Designing a minibinder against a Pseudomonas carbamoyltransferase domain protein

The target is a carbamoyltransferase C-terminal domain-containing protein from an unclassified Pseudomonas.

Target sequence: MQYQDVESLEGFDREPFTSHRAAEILSQGKILGWVQGRYELGPRALGNRSILAAPFPYDNLTKLNSIKCREGFRPIAPVCIESEMHHFFYPSSPSPFMLEFREVISQDIPAVTHIDRSARPQSVNQKQNPRLYALLKEFERITGVAVLCNTSLNFNGYGFINKISDLRSFSIQHNLDGFIFMNDIYLRKANAQ

Starting binder sequence: NSEENKRKVEFYTKEVGKKYGKMTPEQKEKYEKLMYKIKNGLISSKEALRSAFLLYYAVVILQ

In silico complex, binder last:
């Protein structure tokens, strides 16, 4: 991780990351990249190169697939606070590795609910990914919903995915609203090119 | 907690109510059902928060 890459970026407003601020931005309908340090290998790395969005409205499914340059019908996976799985999914047991389709039992997460009302959720607890967990807790505190859309950010994925300039280029080319890179939030300015 | 949730529900429903005339018929129905349930104690504070925020998002944020 290179903190020298946290300087101002042309076309973006920068602010320090807090879980509360990131959750507010997501709750207002922005779609954000989520990029954390490369030294966080193993299970935590599974949630550290992502695109995050509110799981509502349904149109966020289409927007996320557009950003990923793929078919608009492709399912987008949910990430859910482990202790809150029973509000949204059946069975509600932990699913840390997204291995099983589950029934979606809530009407509140349409962007991650497949046409047959299934999803393949990832559960997360504080030990598994403390920063993503804290973000989800703040999102739940604001919205009442303990779920985010969580899909891979693998477009510029050669060993330079940690370069902030790659995230800037991706964001502009694919119309991403902004991204969280390590300890900073970068949001596209209105009229940024 | 229940008290924090209730304060947020109050904020979201107040902001949504200001835009009642701009709501679709479906949004008006959801709003009226939510307010009825809140007034009559038929909904938990967490469920009320989810419903209120989703209306707030649809009526206030998206418009």
């Amino acid at each position: 991780m290179q903190y020298q890459d946290v300087e101002s970026l042309e076309g973006f407003d920068r602010e320090p990351f807090t879980s509360h601020r990131a959750a507010e931005i997501l709750s207002q309908g922005k779609i954000l990249g989520w990029v954390q340090g490369r030294y966080e290998l193993g299970p935590r790395a599974l949630g550290n190169r992502s695109i995050l969005a509110a799981p509502f409205p349904y149109d966020n499914l289409t927007k996320l697939n557009s950003i990923k340059c793929r078919e608009g019908f492709r399912p987008i996976a949910p990430v859910c606070i482990e202790s809150e799985m029973h509000h949204f999914f059946y069975p509600s047991s932990p699913s840390p590795f997204m291995l099983e389709f589950r029934e979606v039992i809530s009407q509140d997460i349409p962007a991650v609910t497949h046409i047959d009302r299934s999803a393949r959720p990832q559960s997360v607890n504080q030990k598994q990914n403390p920063r993503l967990y804290a973000l989800l807790k703040e999102f739940e505190r604001i919205t009442g919903v303990a779920v985010l859309c969580n899909t891979s950010l693998n477009f510029n994925g050669y060993g330079f995915i940690n370069k902030i300039s790659d995230l800037r280029s991706f964001s502009i080319q694919h119309n991403l609203d902004g991204f969280i890179f390590m300890n900073d939030i970068y949001l596209r300015k209105a009229n940024a090119q | 907690n229940s008290e924090e949730n209730k304060r947020k529900v109050e904020f979201y429903t107040k902001e949504v109510g200001k835009k009642y005339g701009k709501m679709t018929p479906e949004q008006k129905e959801k709003y009226e059902k939510l307010m009825y349930k809140i007034k009559n104690g038929l909904i938990s504070s967490k469920e009320a928060l989810r419903s209120a925020f989703l209306l707030y998002y649809a009526v206030v944020i998206l418009q």

However plausible they look, all the structures and binding effects here are computed, not measured.

1. Is predicted binding lower or higher with glutamine in place of the binder's Glu4 and tryptophan in place of its Lys8? Lower, so the starting sequence remains the working design. Both residues sit on helix 1, where Glu4 forms a salt bridge with target Arg141 and Lys8 hydrogen-bonds to that arginine's backbone. Neutral glutamine cannot make the salt bridge, which may matter, but the candidate cannot be placed reliably on the target and neither substitution is tested alone.

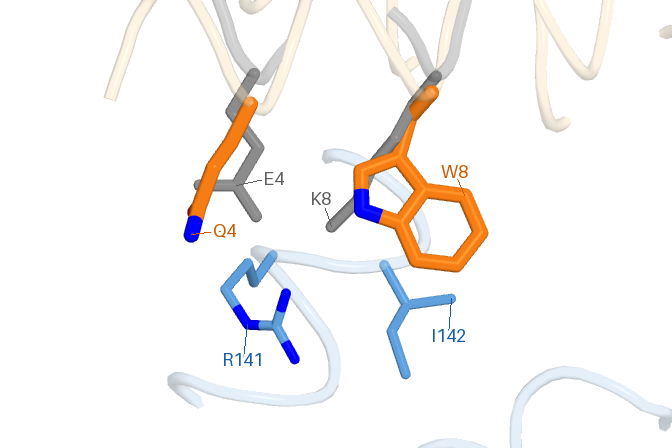
Glutamine in place of Glu4 and tryptophan in place of Lys8, with old side chains gray, new ones orange, and target Arg141 and Ile142 blue. Only one of the repeated predictions is pictured each time, with dashes for its possible hydrogen bonds; some don't hold up in repeat predictions, and the text doesn't count them.

2. Would you keep or drop a candidate with arginine in place of Tyr57? Drop it; predicted binding suffers badly. On binder helix 3, Tyr57 lies against target Gln28, Gly29, Phe56 and Pro57, whereas the arginine version finds no convincing fit. This uncharged patch probably suits a flat ring better than a flexible, charged chain.

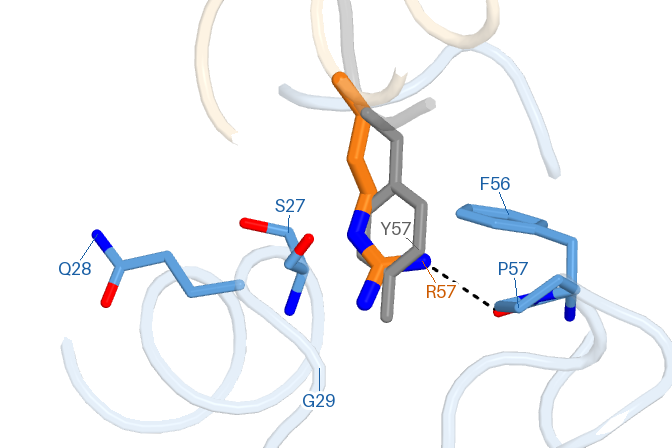
Arginine in place of Tyr57, with target Gln28, Gly29, Phe56 and Pro57.

3. If the binder carried tyrosine in place of Phe53, would its binding get stronger? Yes, it is predicted to, and this becomes the working design. The helix 3 ring still rests on target Ser27, Phe56 and Thr143, and now also reaches Ile142 and hydrogen-bonds to the side chain and backbone of Ser27. The added hydroxyl seems to find polar partners at no cost to the packing.

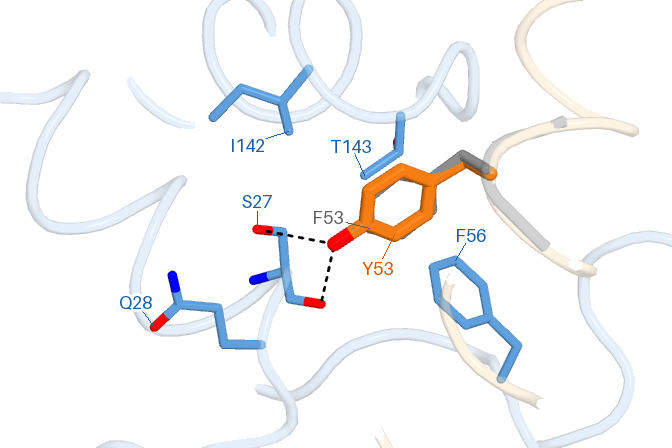
Tyrosine in place of Phe53, with target Ser27, Phe56, Ile142 and Thr143.

4. Judge the candidate with arginine in place of Lys46: does binding drop? Yes, it drops in the prediction, so lysine stays. On helix 3, Lys46 forms a salt bridge with target Glu140; arginine keeps it, packs against that residue and pairs with Glu84 too. However, binder Arg50 loses its hydrogen bond to the backbone of target Gly144, and binder Ile61 leaves target Gln28. Those losses may outweigh the local gain.

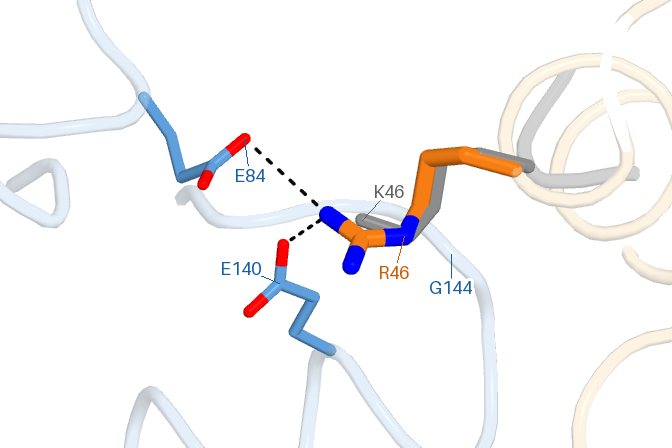
Arginine in place of Lys46, with target Glu84, Glu140 and Gly144.

5. With isoleucine in place of Val9 and lysine in place of Glu29, does the binder hold on as well as before? No, it is predicted to hold less well, and both are discarded. Neither site, on helices 1 and 2 respectively, contacts the target steadily before or after. Yet binder Lys46 loses its salt bridge to target Glu140, and binder Arg50 its hydrogen bond to target Gly144, although a possible repulsion between binder Glu47 and target Asp108 also disappears. The effect appears indirect.

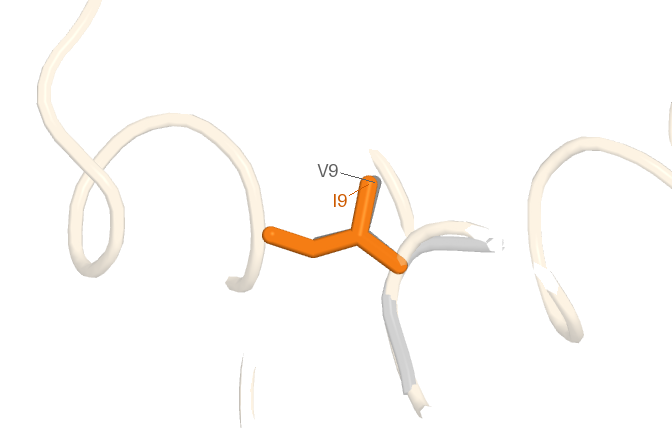
Isoleucine in place of Val9, with no target residue close enough to draw.

6. Compared with the working design, does binding improve with phenylalanine in place of Leu49 and proline in place of Tyr53? No, predicted binding declines sharply, and the pair is rejected. Leu49 normally covers target Thr143 and Gly144, and Tyr53 bonds to target Ser27, but this candidate has no dependable bound position. Proline removes the tyrosine ring and may distort helix 3, while phenylalanine may be too bulky; their effects cannot be separated.

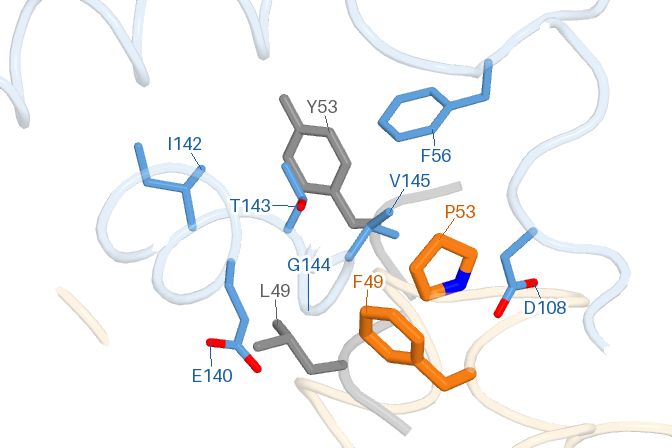
Phenylalanine in place of Leu49 and proline in place of Tyr53, laid onto the earlier design's pose, with target Phe56, Thr143 and Gly144.

7. Is predicted binding lower or higher with tyrosine in place of both Lys46 and Leu62? Neither; it is essentially the same, and the working design stands. On helix 3, Tyr46 trades the salt bridge with target Glu140 for packing against His87, Glu140 and Gly144, plus hydrogen bonds to Glu140 and the Gly144 backbone. Binder Tyr62 settles against target Pro57, which leucine only grazes. The new contacts may simply offset the lost charge pair.

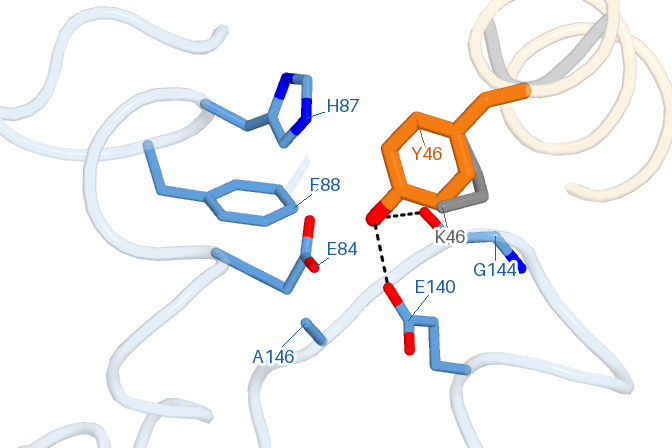
Tyrosine in place of Lys46, with target Glu84, His87, Glu140 and Gly144.

8. Would you keep or drop a candidate with asparagine in place of Leu49? Drop it; modelled binding suffers greatly. The helix 3 leucine sits against target Thr143 and Gly144, and with asparagine the binder's placement becomes uncertain. Since the two side chains are broadly similar in size, the loss of nonpolar surface is the likely cause.

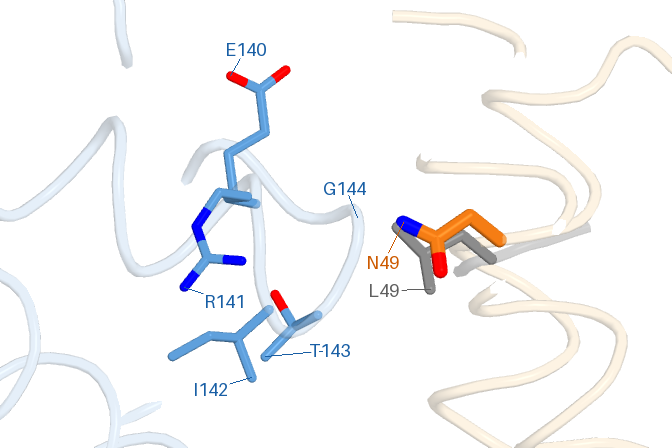
Asparagine in place of Leu49, with target Thr143 and Gly144.

9. If the binder carried leucine in place of Arg50, would its binding get stronger? No, it is expected to weaken severely, so arginine stays. From helix 3, Arg50 makes a salt bridge with target Asp108, hydrogen-bonds to the Gly144 backbone, and packs against these residues, Phe88 and Val145. Leucine can supply neither polar interaction, which may explain why no well-defined complex emerges.

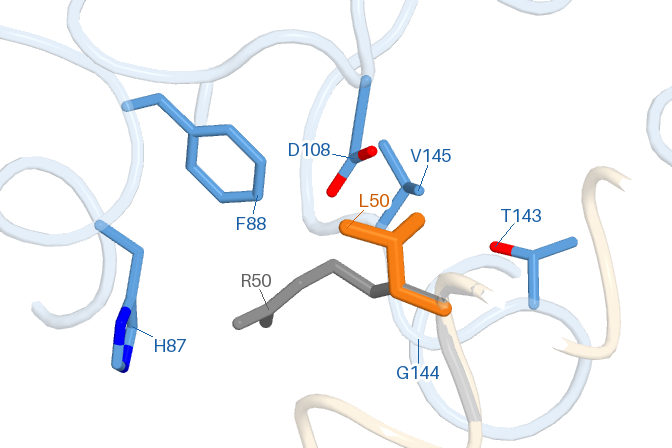
Leucine in place of Arg50, laid onto the earlier design's pose, with target Phe88, Asp108, Gly144 and Val145.

10. Judge the candidate with arginine in place of both Lys8 and Ile61: does binding drop? Yes, computed binding drops steeply, and neither is kept. In the working design, Lys8 on helix 1 bonds to the backbone of target Arg141, and Ile61 on helix 3 leans on target Gln28. The candidate's contacts are too uncertain to read. A larger positive group beside Arg141, lost packing at Gln28, or both could be responsible.

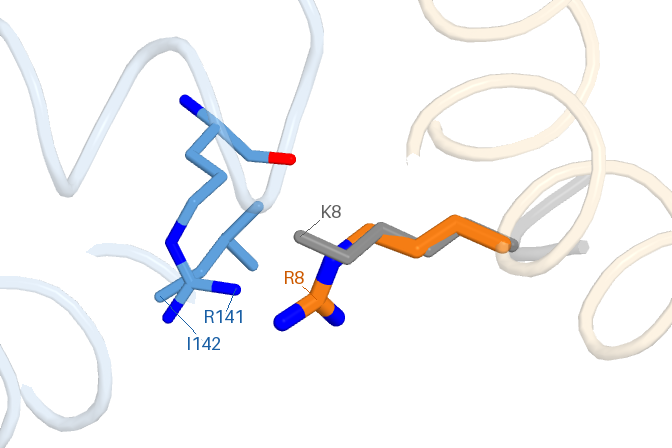
Arginine in place of Lys8, with target Arg141 and Ile142.

11. With phenylalanine in place of Arg50 and valine in place of Ile61, does the binder hold on as well as before? No, its predicted hold is far weaker, so the working design is unchanged. No trustworthy bound arrangement appears. Phenylalanine cannot reproduce the salt bridge to target Asp108, and the shorter valine may not reach target Gln28. Candidate 9 suggests that losing Arg50 could be enough, though valine's share is unknown.

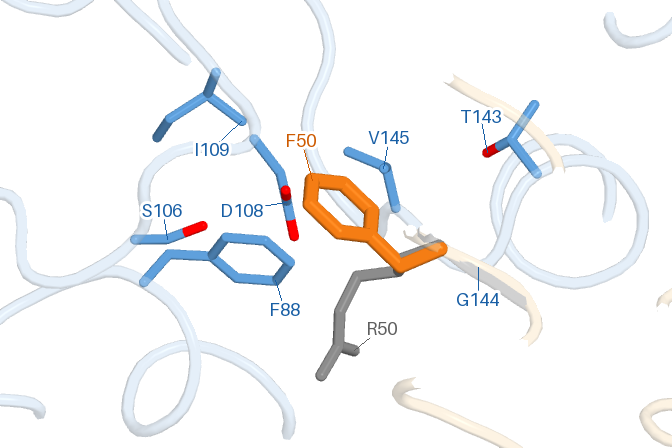
Phenylalanine in place of Arg50, laid onto the earlier design's pose, with target Phe88, Asp108 and Val145.

12. Compared with the working design, does binding improve with leucine in place of Met23 and alanine in place of Leu62? Yes, predicted binding improves, and both are carried forward. Binder position 23, in a loop, has no lasting target contact with either side chain, and Ala62 on helix 3 gives up leucine's faint touch on target Pro57. The contacts do not explain the gain, and neither substitution can be singled out.

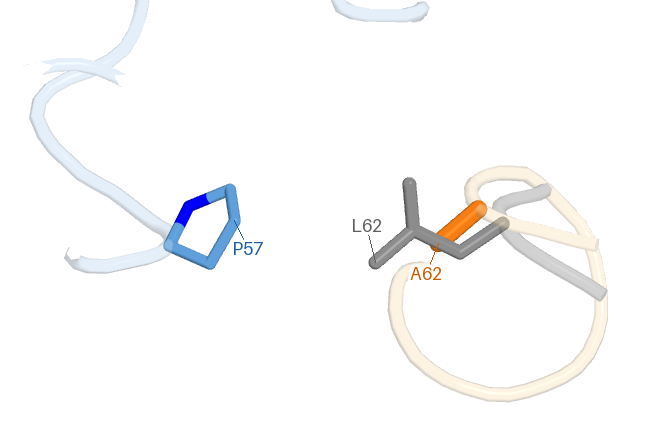
Alanine in place of Leu62, with target Pro57.

13. Is predicted binding lower or higher with lysine in place of Leu49? Much lower, so leucine remains. Lysine hydrogen-bonds to the backbones of target Glu140 and Arg141 and still meets Gly144, but no longer packs against Thr143. Binder Lys8 also loses its bond to the Arg141 backbone. As with asparagine, a polar side chain seems a poor exchange for nonpolar packing here, even when it finds partners.

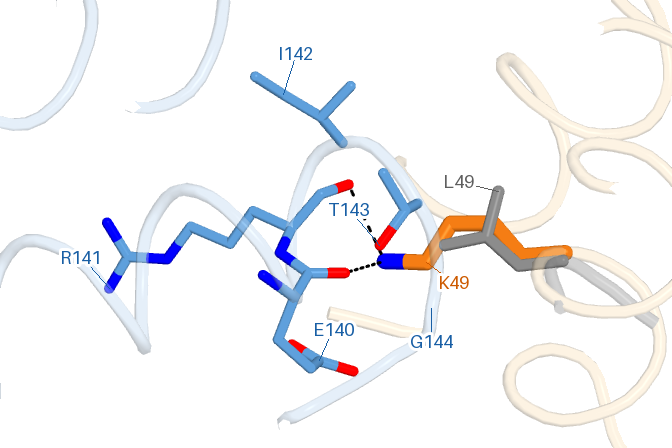
Lysine in place of Leu49, with target Glu140, Arg141, Thr143 and Gly144.

14. Would you keep or drop a candidate with histidine in place of Tyr12 and lysine in place of Arg50? Drop it; predicted binding suffers heavily. On helix 1, histidine loses tyrosine's hydrogen bond to the backbone of target Ile142. Binder Lys50 retains the salt bridge with target Asp108, but loses the Phe88 packing and the Gly144 hydrogen bond. Charge alone may be insufficient at position 50, although the loss at position 12 could also account for the result.

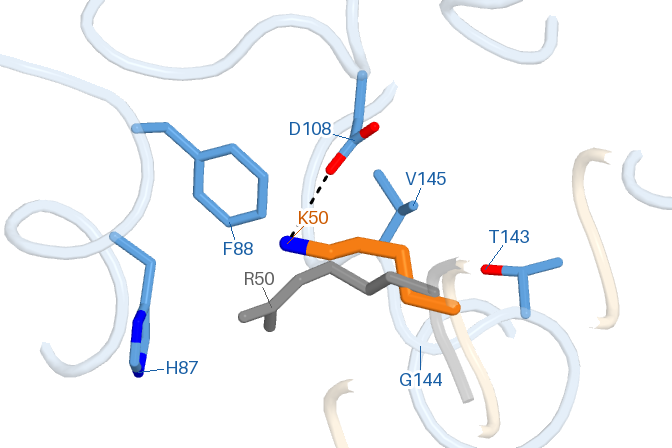
Lysine in place of Arg50, with target Phe88, Asp108, Gly144 and Val145.

15. If the binder carried leucine in place of Lys8 and glutamate in place of Lys33, would its binding get stronger? No, it is predicted to stay about the same, and the pair is not adopted. Leu8 loses the backbone hydrogen bond to target Arg141 and merely brushes that residue, while position 33 on helix 2 has no steady partner either way. That bond may be dispensable, or removing positive charge near Arg141 may compensate.

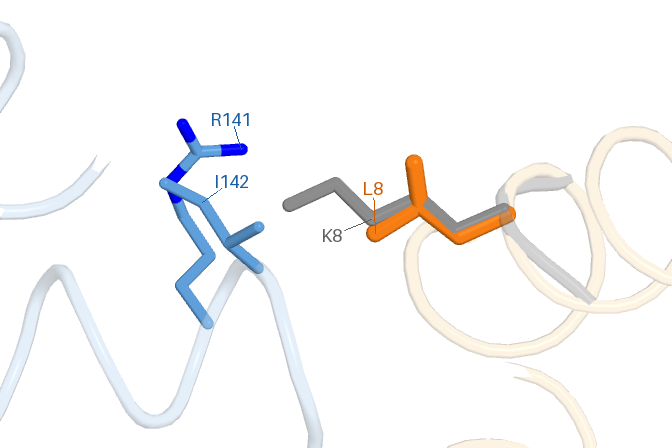
Leucine in place of Lys8, with target Arg141 and Ile142.

16. Judge the candidate with alanine in place of Phe11 and arginine in place of Lys19: does binding drop? No, predicted binding climbs, and both join the working design. Neither helix 1 position engages the target consistently before or after, so the contacts reveal neither the reason nor which substitution matters.

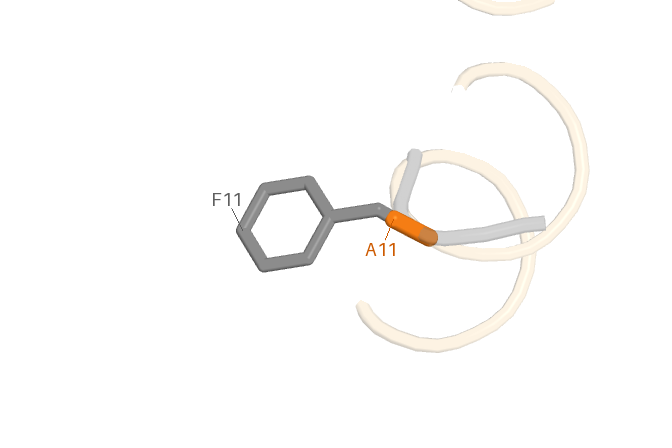
Alanine in place of Phe11, with no target residue close enough to draw.

This last candidate is the best overall, carrying Ala11, Arg19, Leu23, Tyr53 and Ala62. It is predicted to bind far better than the starting design, and its interface is modelled with confidence.

Final binder sequence: NSEENKRKVEAYTKEVGKRYGKLTPEQKEKYEKLMYKIKNGLISSKEALRSAYLLYYAVVIAQ

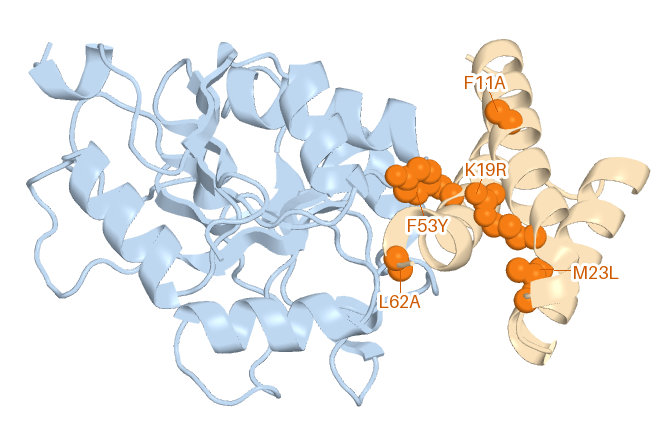
The final complex, with the target pale blue, the binder pale orange and side chains that differ from the start as orange spheres.

The predictions favor an interface carried by binder helix 3. They call for nonpolar leucine at 49 against target Thr143 and Gly144, arginine at 50 to reach target Asp108 and the Gly144 backbone, tyrosine at 53 to bond with target Ser27, and a tyrosine ring at 57 over target Phe56 and Pro57. Binder Leu54 and Ile61 add packing, and Glu4 and Tyr12 on helix 1 add polar contacts with target Arg141 and Ile142, though none of these is tested alone.

Binder positions 8 and 46 appear more tolerant, accepting leucine and tyrosine respectively in paired substitutions, and changes outside the interface can help or hurt. The predictions argue against polar side chains at 49, giving up arginine at 50, and arginine at 46 or 57, while proline within helix 3 is probably best avoided too.